The site on Ropporin-1-like protein poses a mixed chemical problem: leucine side chains lie among serines, acidic residues and loops with exposed backbone. A binder has to cover the nonpolar surface while leaving the polar groups beside it with hydrogen-bonding partners, whether from protein or from water.

Target sequence: MNAATQRTDTGLSPGLLKTLHKQLSPRETCSKEEVQKKWKGLCLPVDQLESLLSLGSFGSDIDWMEFFSLGCSALGGTLVSSLKFACEILTEDEEGGAARIPFDTFVKLYTYLAHLDGDMPQQHIDNFLSSLQLQVNKQNGMIQVSNFYISRK

Starting design, a 92-residue helical minibinder: MSALLKLIRALLKAVRKTGPKNDKDARKFKLELIRLEVRVFNIESSKDEEKREEILEIMEELKRVIKRHRDKFPDFLDKFEKELDELIKEFQ

Backbone model:
Amino acid sequence: MNAATQRTDTGLSPGLLKTLHKQLSPRETCSKEEVQKKWKGLCLPVDQLESLLSLGSFGSDIDWMEFFSLGCSALGGTLVSSLKFACEILTEDEEGGAARIPFDTFVKLYTYLAHLDGDMPQQHIDNFLSSLQLQVNKQNGMIQVSNFYISRK
Amino acid sequence: MSALLKLIRALLKAVRKTGPKNDKDARKFKLELIRLEVRVFNIESSKDEEKREEILEIMEELKRVIKRHRDKFPDFLDKFEKELDELIKEFQ
Repeated sequence: MNAATQRTDTGLSPGLLKTLHKQLSPRETCSKEEVQKKWKGLCLPVDQLESLLSLGSFGSDIDWMEFFSLGCSALGGTLVSSLKFACEILTEDEEGGAARIPFDTFVKLYTYLAHLDGDMPQQHIDNFLSSLQLQVNKQNGMIQVSNFYISRK
Repeated sequence: MSALLKLIRALLKAVRKTGPKNDKDARKFKLELIRLEVRVFNIESSKDEEKREEILEIMEELKRVIKRHRDKFPDFLDKFEKELDELIKEFQ
């Protein structure tokens, strides 16, 4: 009856990242110890956390949105898929197709994910984000998450 | 933990320890490996059924990932590629 009786073999999933986000997102920064504690509390592999942390320049304090973006990128496999996971998590407490996030949050998230997944020139990122500005102004600084699943990286 | 998952984690540790912290190529290599690790872990943790063809596809993708980065990380990738080739042969 070795490790088979323990449930420590679950990997990162959209649901578990969502749970971590709820537990940690009220803070702009988290201590590495806090993240490790919550990660272990969800029975996630410690080696997987260390791998994710190695993708950024994290010290003892962790910028939560940067780490969250890394988790979404690991789940998604592409910019579009990663963005989808991120937006679904950020709007999980809101109703379906009307779900919206602040545009400033979307800009930060998209920029992180675009840089992680490829060498997209900053000008292309800026042009894309600028193309959304009219809709954002009409929606009081918010962007509807379903709309950008169609837009390009 | 399966042999494939152990291989991916060992490779991640090797890249993490030898790779430059600011090099985009090292970061991309790690990200590609982490994505494969997540896929393998979740397939192997599933109670539904073993997805033999999906595991083989992951092994082949891992081989492509290793080949894409050989120019930057030649010192240890030969060992990992040999181990992966053996796993593919045994799995088939």

All structures and outcomes here come from computation, and none from experiment. Substitutions are always in the binder, and each design is compared with the parent, the best design up to that point.

At the start, binder helix 2 supplies most of the interface. Its Leu31 and Ile34 rest on target leucines, Arg35 reaches the target's Ser73, Gly77 and Asp117, and Phe41 and Asn42 meet the loop near the target's N-terminus.

## Design 1: positions 16 and 41

Arg16→His/Phe41→Tyr gives a better predicted binder and becomes the parent. On helix 1, position 16 trades a salt bridge with target Glu50 for packing on Ser54. Tyr41 keeps the ring's contacts with target Thr10, Gly11 and Pro45, leaving Asp9 and reaching Gln48. A hydroxyl may suit this polar rim, but either substitution could account for the gain.

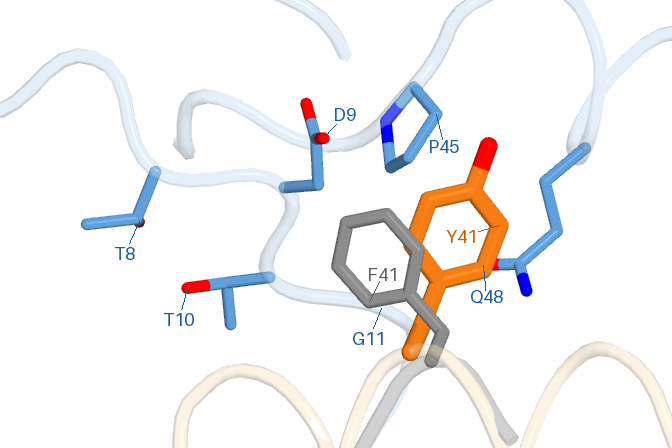
Phe41→Tyr near target Thr10, Gly11, Pro45 and Gln48, with the old side chain gray, the new one orange and target residues blue. Only one of the repeated predictions is pictured each time, with dashes for its possible hydrogen bonds; some don't hold up in repeat predictions, and the text doesn't count them.

## Design 2: position 31

Leu31→Gln is predicted to be damaging. The glutamine still touches target Leu55 and Leu116 and adds a hydrogen bond to the Leu116 backbone, but it leaves Ser73, and binder Arg35 loses its salt bridge with Asp117. The new bond probably cannot repay the cost of placing an amide between leucines.

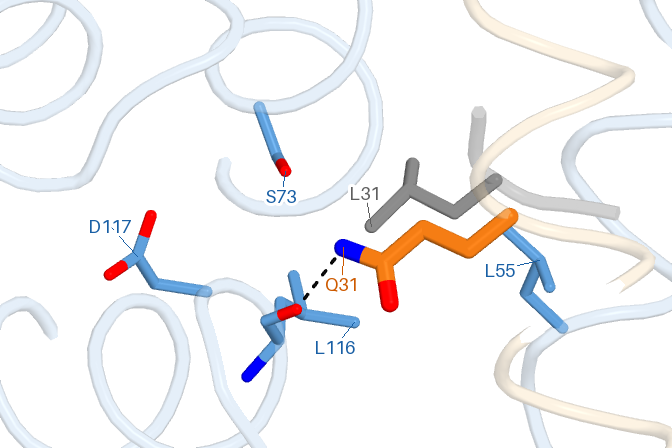
Leu31→Gln with target Leu55, Ser73, Leu116 and Asp117.

## Design 3: positions 9, 31, 34 and 37

With Arg9→Met/Leu31→Ala/Ile34→Phe/Glu37→Arg, the design is a far poorer predicted binder. No reliable docked arrangement emerges, so new contacts cannot be read. In the parent, Leu31 and Ile34 together cover target Leu55, and shrinking one while enlarging the other may spoil the fit. Methionine also cannot replace Arg9's hydrogen bond to target Ser51.

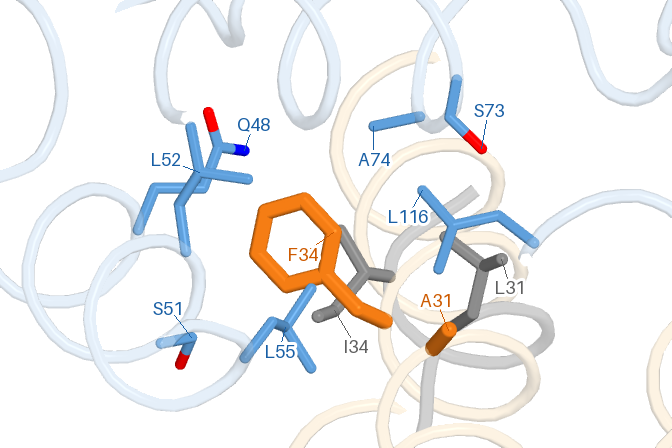
Ile34→Phe and Leu31→Ala with target Ser51, Leu52, Leu55 and Leu116.

## Design 4: position 37

Glu37→Gln is predicted to be advantageous and is carried forward. The glutamate only grazes target Gln48 and Ser51, whereas the glutamine packs against Gln48. Binder Tyr41 gains a hydrogen bond to target Asp47, and Asn42 one to the Gly11 backbone, although Leu31 slips off Leu116. Removing a negative charge near Asp47 plausibly lets this end of the helix settle closer.

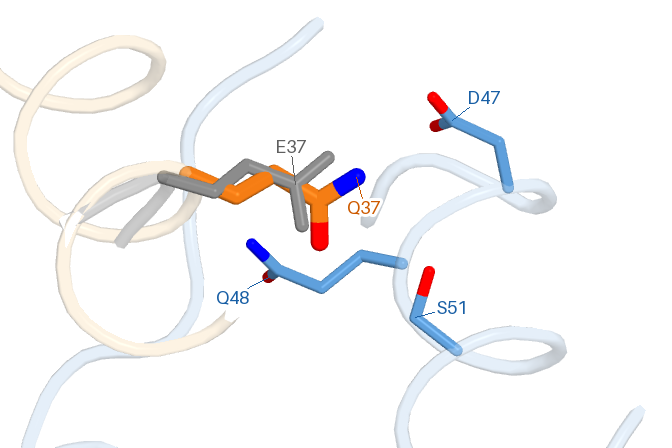
Glu37→Gln with target Asp47, Gln48 and Ser51.

## Design 5: positions 28 and 51

Lys28→Arg/Lys51→Arg is predicted to be tolerated, with no clear gain, so the parent stays. Neither lysine has a lasting target contact. Arg28 reaches the backbone of target Asp117, while binder Arg51 on helix 3 still touches no target residue steadily. A hydrogen bond at the edge may be worth little when water can do the same job.

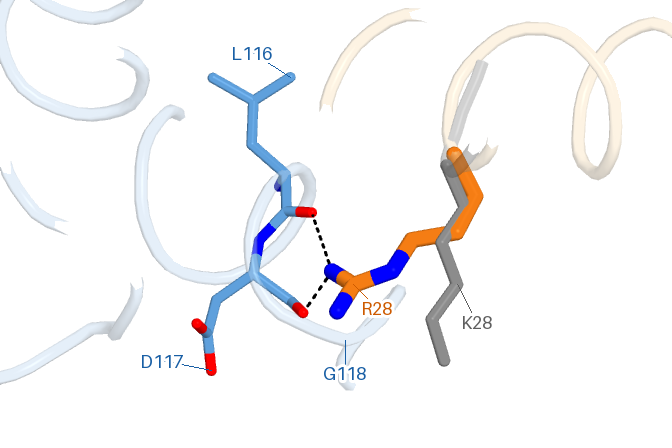
Lys28→Arg with target Leu116, Asp117 and Gly118.

## Design 6: positions 12, 13, 38 and 91

Leu12→Ile/Lys13→Arg/Val38→Thr/Phe91→Asn yields a better predicted binder, the new parent. Ile12 turns a glancing contact with target Ser51 into packing, and Arg13 forms a salt bridge with Glu50 that the lysine lacked. Thr38, similar in shape to the loosely fitting valine, hydrogen-bonds to target Gln48, from which binder Gln37 withdraws. Position 91 remains off the interface. The credit belongs to the set as a whole.

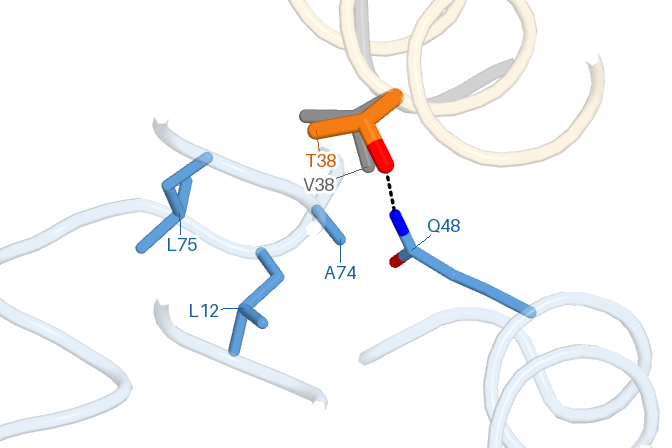
Val38→Thr with target Leu12, Gln48, Ala74 and Leu75.

## Design 7: position 31

The prediction for Leu31→Pro is that it is damaging. In this parent, Leu31 touches target Leu55, Ser73 and Leu116; proline retains only Leu55, and the salt bridge from binder Arg35 to Asp117 disappears again. Proline has less reach and no backbone NH, so it likely both uncovers the patch and strains helix 2.

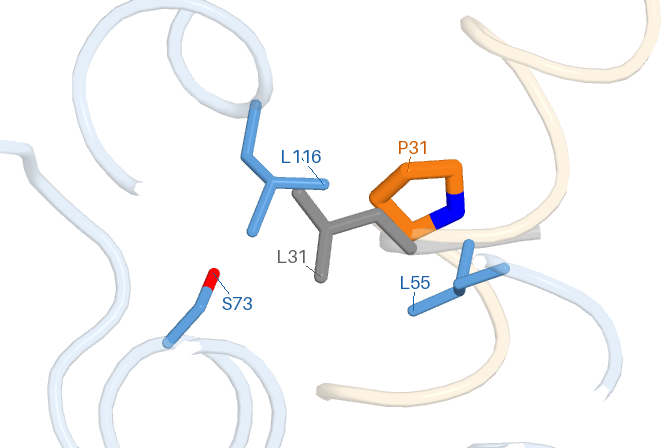
Leu31→Pro with target Leu55, Ser73 and Leu116.

## Design 8: positions 34 and 62

Ile34→Thr/Leu62→Ala leaves predicted binding about level, and is not kept. Threonine packs on the same target residues as isoleucine, Ser51, Leu52 and Leu55, perhaps because both branch at the beta carbon. Binder Gln37 regains target Gln48 while Leu31 loses Ser73. Position 62, on helix 3, lies away from the target.

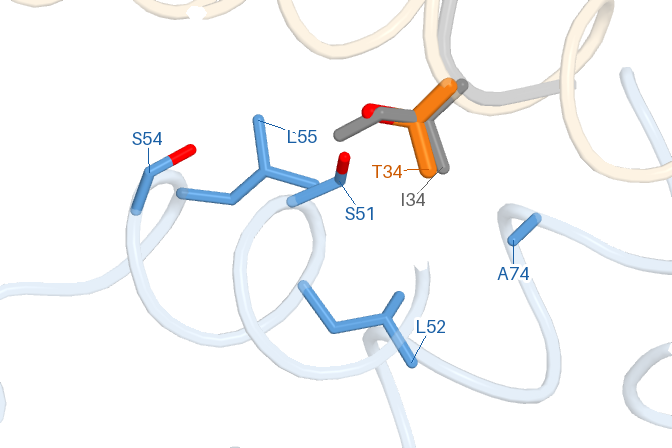
Ile34→Thr with target Ser51, Leu52 and Leu55.

## Design 9: position 38

Thr38→Ala is predicted to be tolerated, and the parent is unchanged. Alanine gives up the hydrogen bond to target Gln48 and only brushes Gln48 and Ala74. Binder Asn42 loses its backbone bonds to the target loop and Leu31 leaves Ser73, while Gln37 gains a bond to Asp47. The threonine hydroxyl therefore seems dispensable, possibly because neighboring polar contacts rearrange.

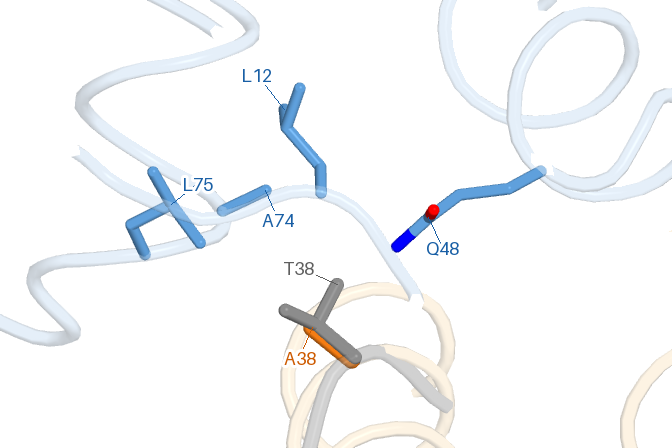
Thr38→Ala with target Leu12, Gln48, Ala74 and Leu75.

## Design 10: position 35

Arg35→Ser makes a poorer predicted binder. The arginine hydrogen-bonds to the side chain of target Ser73 and the backbones of Ser73 and Gly77, packs on Ala74 and Gly77, and pairs with Asp117. Serine offers only a bond to the Ala74 backbone. This spot appears to need the reach, charge and multiple donors of a guanidinium group.

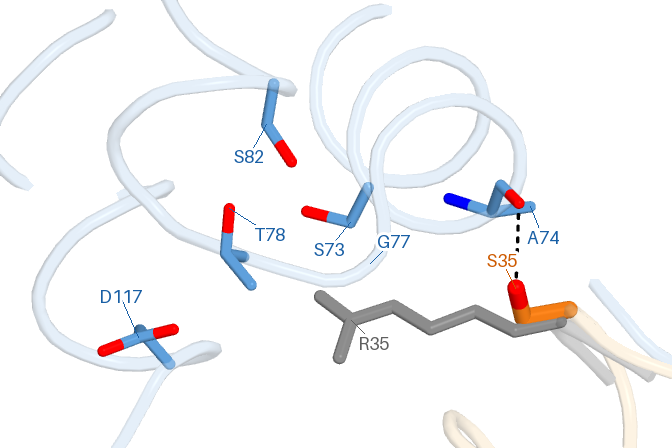
Arg35→Ser with target Ser73, Ala74, Gly77 and Asp117.

## Design 11: positions 9, 35, 41 and 42

Arg9→Gln/Arg35→Lys/Tyr41→Gly/Asn42→Phe is predicted to be severely damaging. Lys35 holds target Ala74 and Gly77 but misses Ser73 and Asp117, despite its positive charge. Gly41 and Phe42 merely skim target Thr10, giving up the ring's broad packing and the amide's backbone bonds, and Gln9 loosens from Asp47. The loss may be spread over several of these sites.

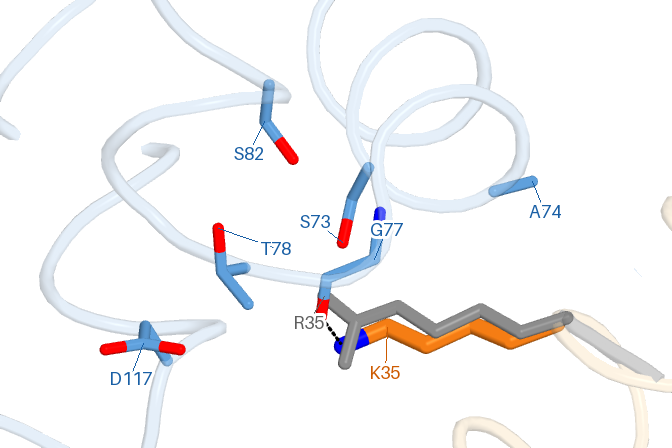
Arg35→Lys with target Ser73, Ala74, Gly77 and Asp117.

## Design 12: positions 27 and 41

Arg27→Glu/Tyr41→Trp produces a poorer predicted binder. Glu27 still lies on target Leu55 and adds a bond to the Gly56 backbone, but brings negative charge to an acidic site. Trp41 keeps target Gly11, Pro45 and Gln48 while losing Asp9 and Asp47, and binder Asn42 releases Gly11. Either charge reversal or ring bulk could be responsible, and a new salt bridge from binder Arg9 to Asp47 does not compensate.

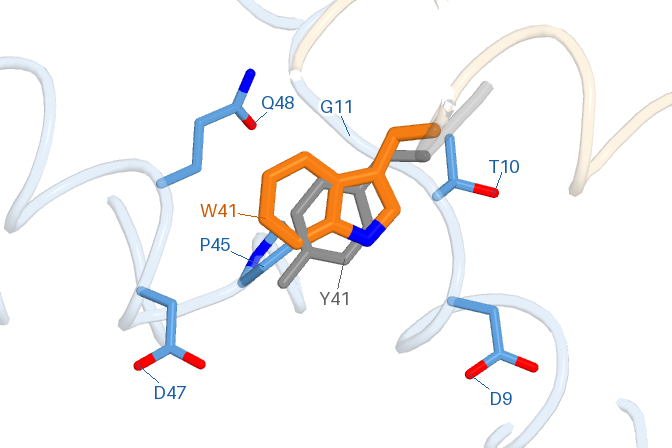
Tyr41→Trp with target Asp9, Gly11, Pro45, Asp47 and Gln48.

## Design 13: position 41

Tyr41→Asn is predicted to be tolerated but does not replace the parent. Of the tyrosine's partners, only target Pro45 remains. Binder Ser45 takes over from Asn42 in bonding to the Gly11 backbone, and Gln37 packs on Gln48. These shifts do not fully explain why losing so much contact costs so little, but the ring is evidently optional in the model.

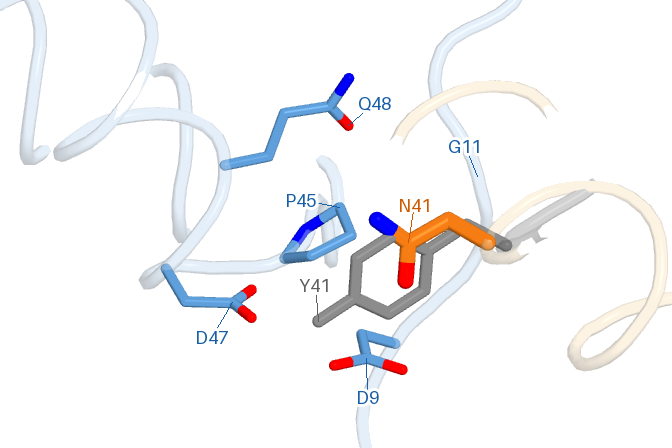
Tyr41→Asn with target Asp9, Gly11, Pro45, Asp47 and Gln48.

## Design 14: positions 12, 27, 35 and 45

The combination Ile12→Arg/Arg27→Ala/Arg35→Asn/Ser45→Met is a much poorer predicted binder, and its placement on the target is too uncertain to describe. The replaced residues touch target Ser51, Leu55, the Ser73 region and Thr10, respectively. Shortening Arg35 is a likely contributor, given design 10, though it is not isolated here.

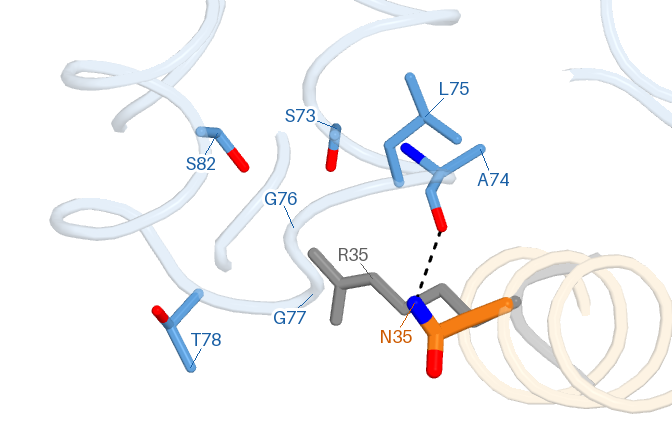
Arg35→Asn with target Ser73, Ala74, Gly77 and Thr78.

## Design 15: positions 13, 16, 30 and 31

Arg13→Asn/His16→Glu/Lys30→Val/Leu31→Arg is predicted to be highly damaging. Asn13 drops the salt bridge to target Glu50. Glu16 gains a hydrogen bond to Ser54, while Val30 exchanges a bond to the Ser54 backbone for packing on Leu55. Arg31 echoes the earlier glutamine: it bonds to the target Leu116 backbone, leaves Ser73, and binder Arg35 loses Asp117. A charge among leucines, close to Arg35, is plausibly part of the cost.

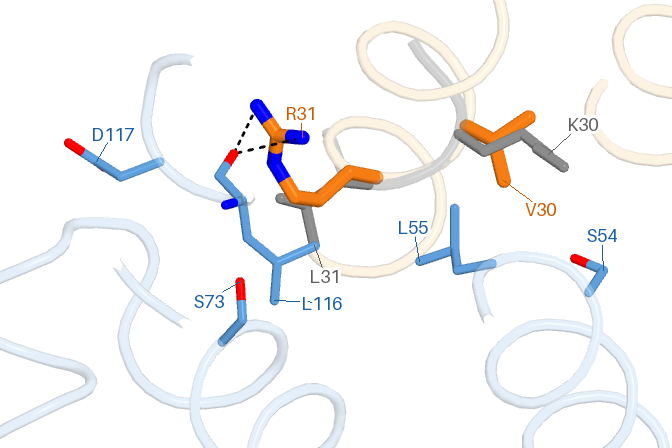
Leu31→Arg and Lys30→Val with target Ser54, Leu55, Ser73, Leu116 and Asp117.

## Design 16: positions 1, 9, 30 and 34

Met1→Phe/Arg9→Met/Lys30→Arg/Ile34→Leu results in a poorer predicted binder. Phe1 stays peripheral, Met9 lays an uncharged chain on target Asp47 and Glu50, and Arg30 preserves the Ser54 backbone bond. Leu34 shifts from target Ser51 toward Ala74. Binder Ile12 also leaves Ser51, Leu31 leaves Ser73 and Tyr41 loses its Asp47 bond, although Arg13 pairs with Asp47. Altered branching at position 34 may reseat the helices, but this is not tested alone.

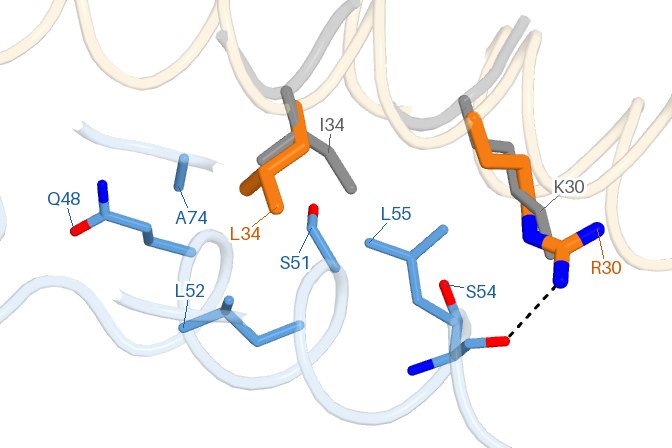
Ile34→Leu and Lys30→Arg with target Ser51, Leu52, Ser54, Leu55 and Ala74.

## Design 17: positions 9, 30, 31 and 35

Arg9→Glu/Lys30→Arg/Leu31→Pro/Arg35→Lys gives a far poorer predicted binder. Glu9 sits beside the like charge of target Asp47, while binder Arg13 loses Glu50 and Tyr41 loses Asp47. Arg30 keeps the Ser54 bond, but Pro31 holds only target Leu55 and Lys35 only Gly77. Repulsion and a weakened central helix probably add together.

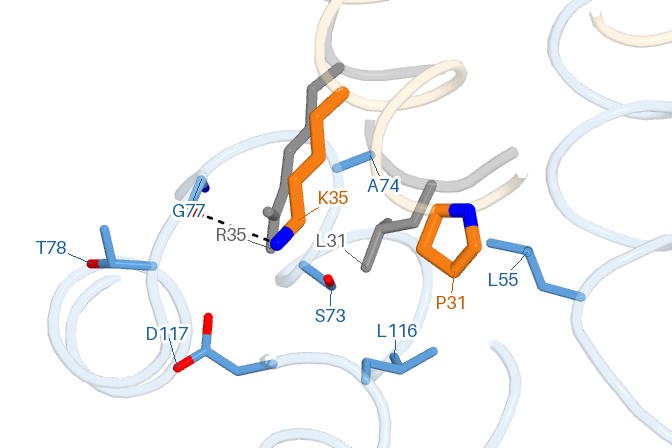
Arg35→Lys and Leu31→Pro with target Leu55, Ser73, Gly77, Leu116 and Asp117.

## Design 18: positions 30, 37, 42 and 45

For Lys30→Tyr/Gln37→Glu/Asn42→Ile/Ser45→Lys, the predicted damage is large. Tyr30 packs on target Ser54 and Leu55 but forfeits the backbone bond. Glu37 reverses the substitution of design 4 and loses glutamine's current bond to target Ser51. Ile42 has no side-chain donor for the Gly11 and Leu12 backbone, while Lys45 stays on Thr10. Binder Ile12, Arg13 and Leu31 also lose contacts, suggesting a broad loosening.

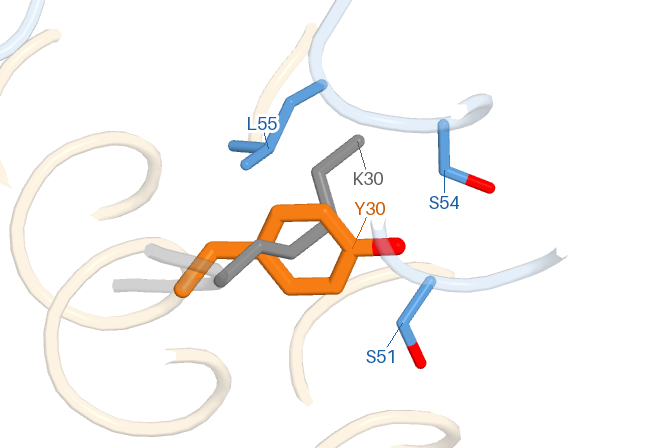
Lys30→Tyr with target Ser51, Ser54 and Leu55.

## What the target asks of a binder

Design 6 is the best overall, a far better predicted binder than the start, with a confidently modelled interface. It carries Leu12→Ile/Lys13→Arg/Arg16→His/Glu37→Gln/Val38→Thr/Phe41→Tyr/Phe91→Asn.

Final sequence: MSALLKLIRALIRAVHKTGPKNDKDARKFKLELIRLQTRVYNIESSKDEEKREEILEIMEELKRVIKRHRDKFPDFLDKFEKELDELIKENQ

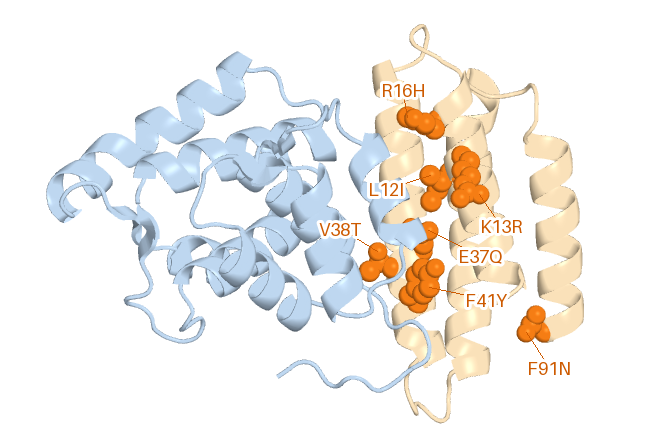
The final complex, with the target pale blue, the binder pale orange and side chains that differ from the start as orange spheres.

The predictions favor an interface carried by helix 2, with the clearest evidence at three binder positions. Leu31 supplies a nonpolar side chain for target Leu55 and Leu116, Arg35 spans Ser73, Gly77 and Asp117, and position 37 does better as a neutral amide than as an acid near Asp47 and Gln48.

Evidence from combined substitutions, which is less direct, favors a beta-branched residue at 34, hydrogen-bond donors at 30 and 42, and arginines at 9 and 13 facing target Asp47 and Glu50. Positions 38 and 41 are more forgiving, accepting alanine and asparagine, respectively.

The predictions argue against polar residues or proline at 31, shorter side chains at 35, and negative charge near target Asp47. An added hydrogen bond is not enough to expect tighter binding, especially when it comes at the expense of the Leu31 packing or the Arg35 network.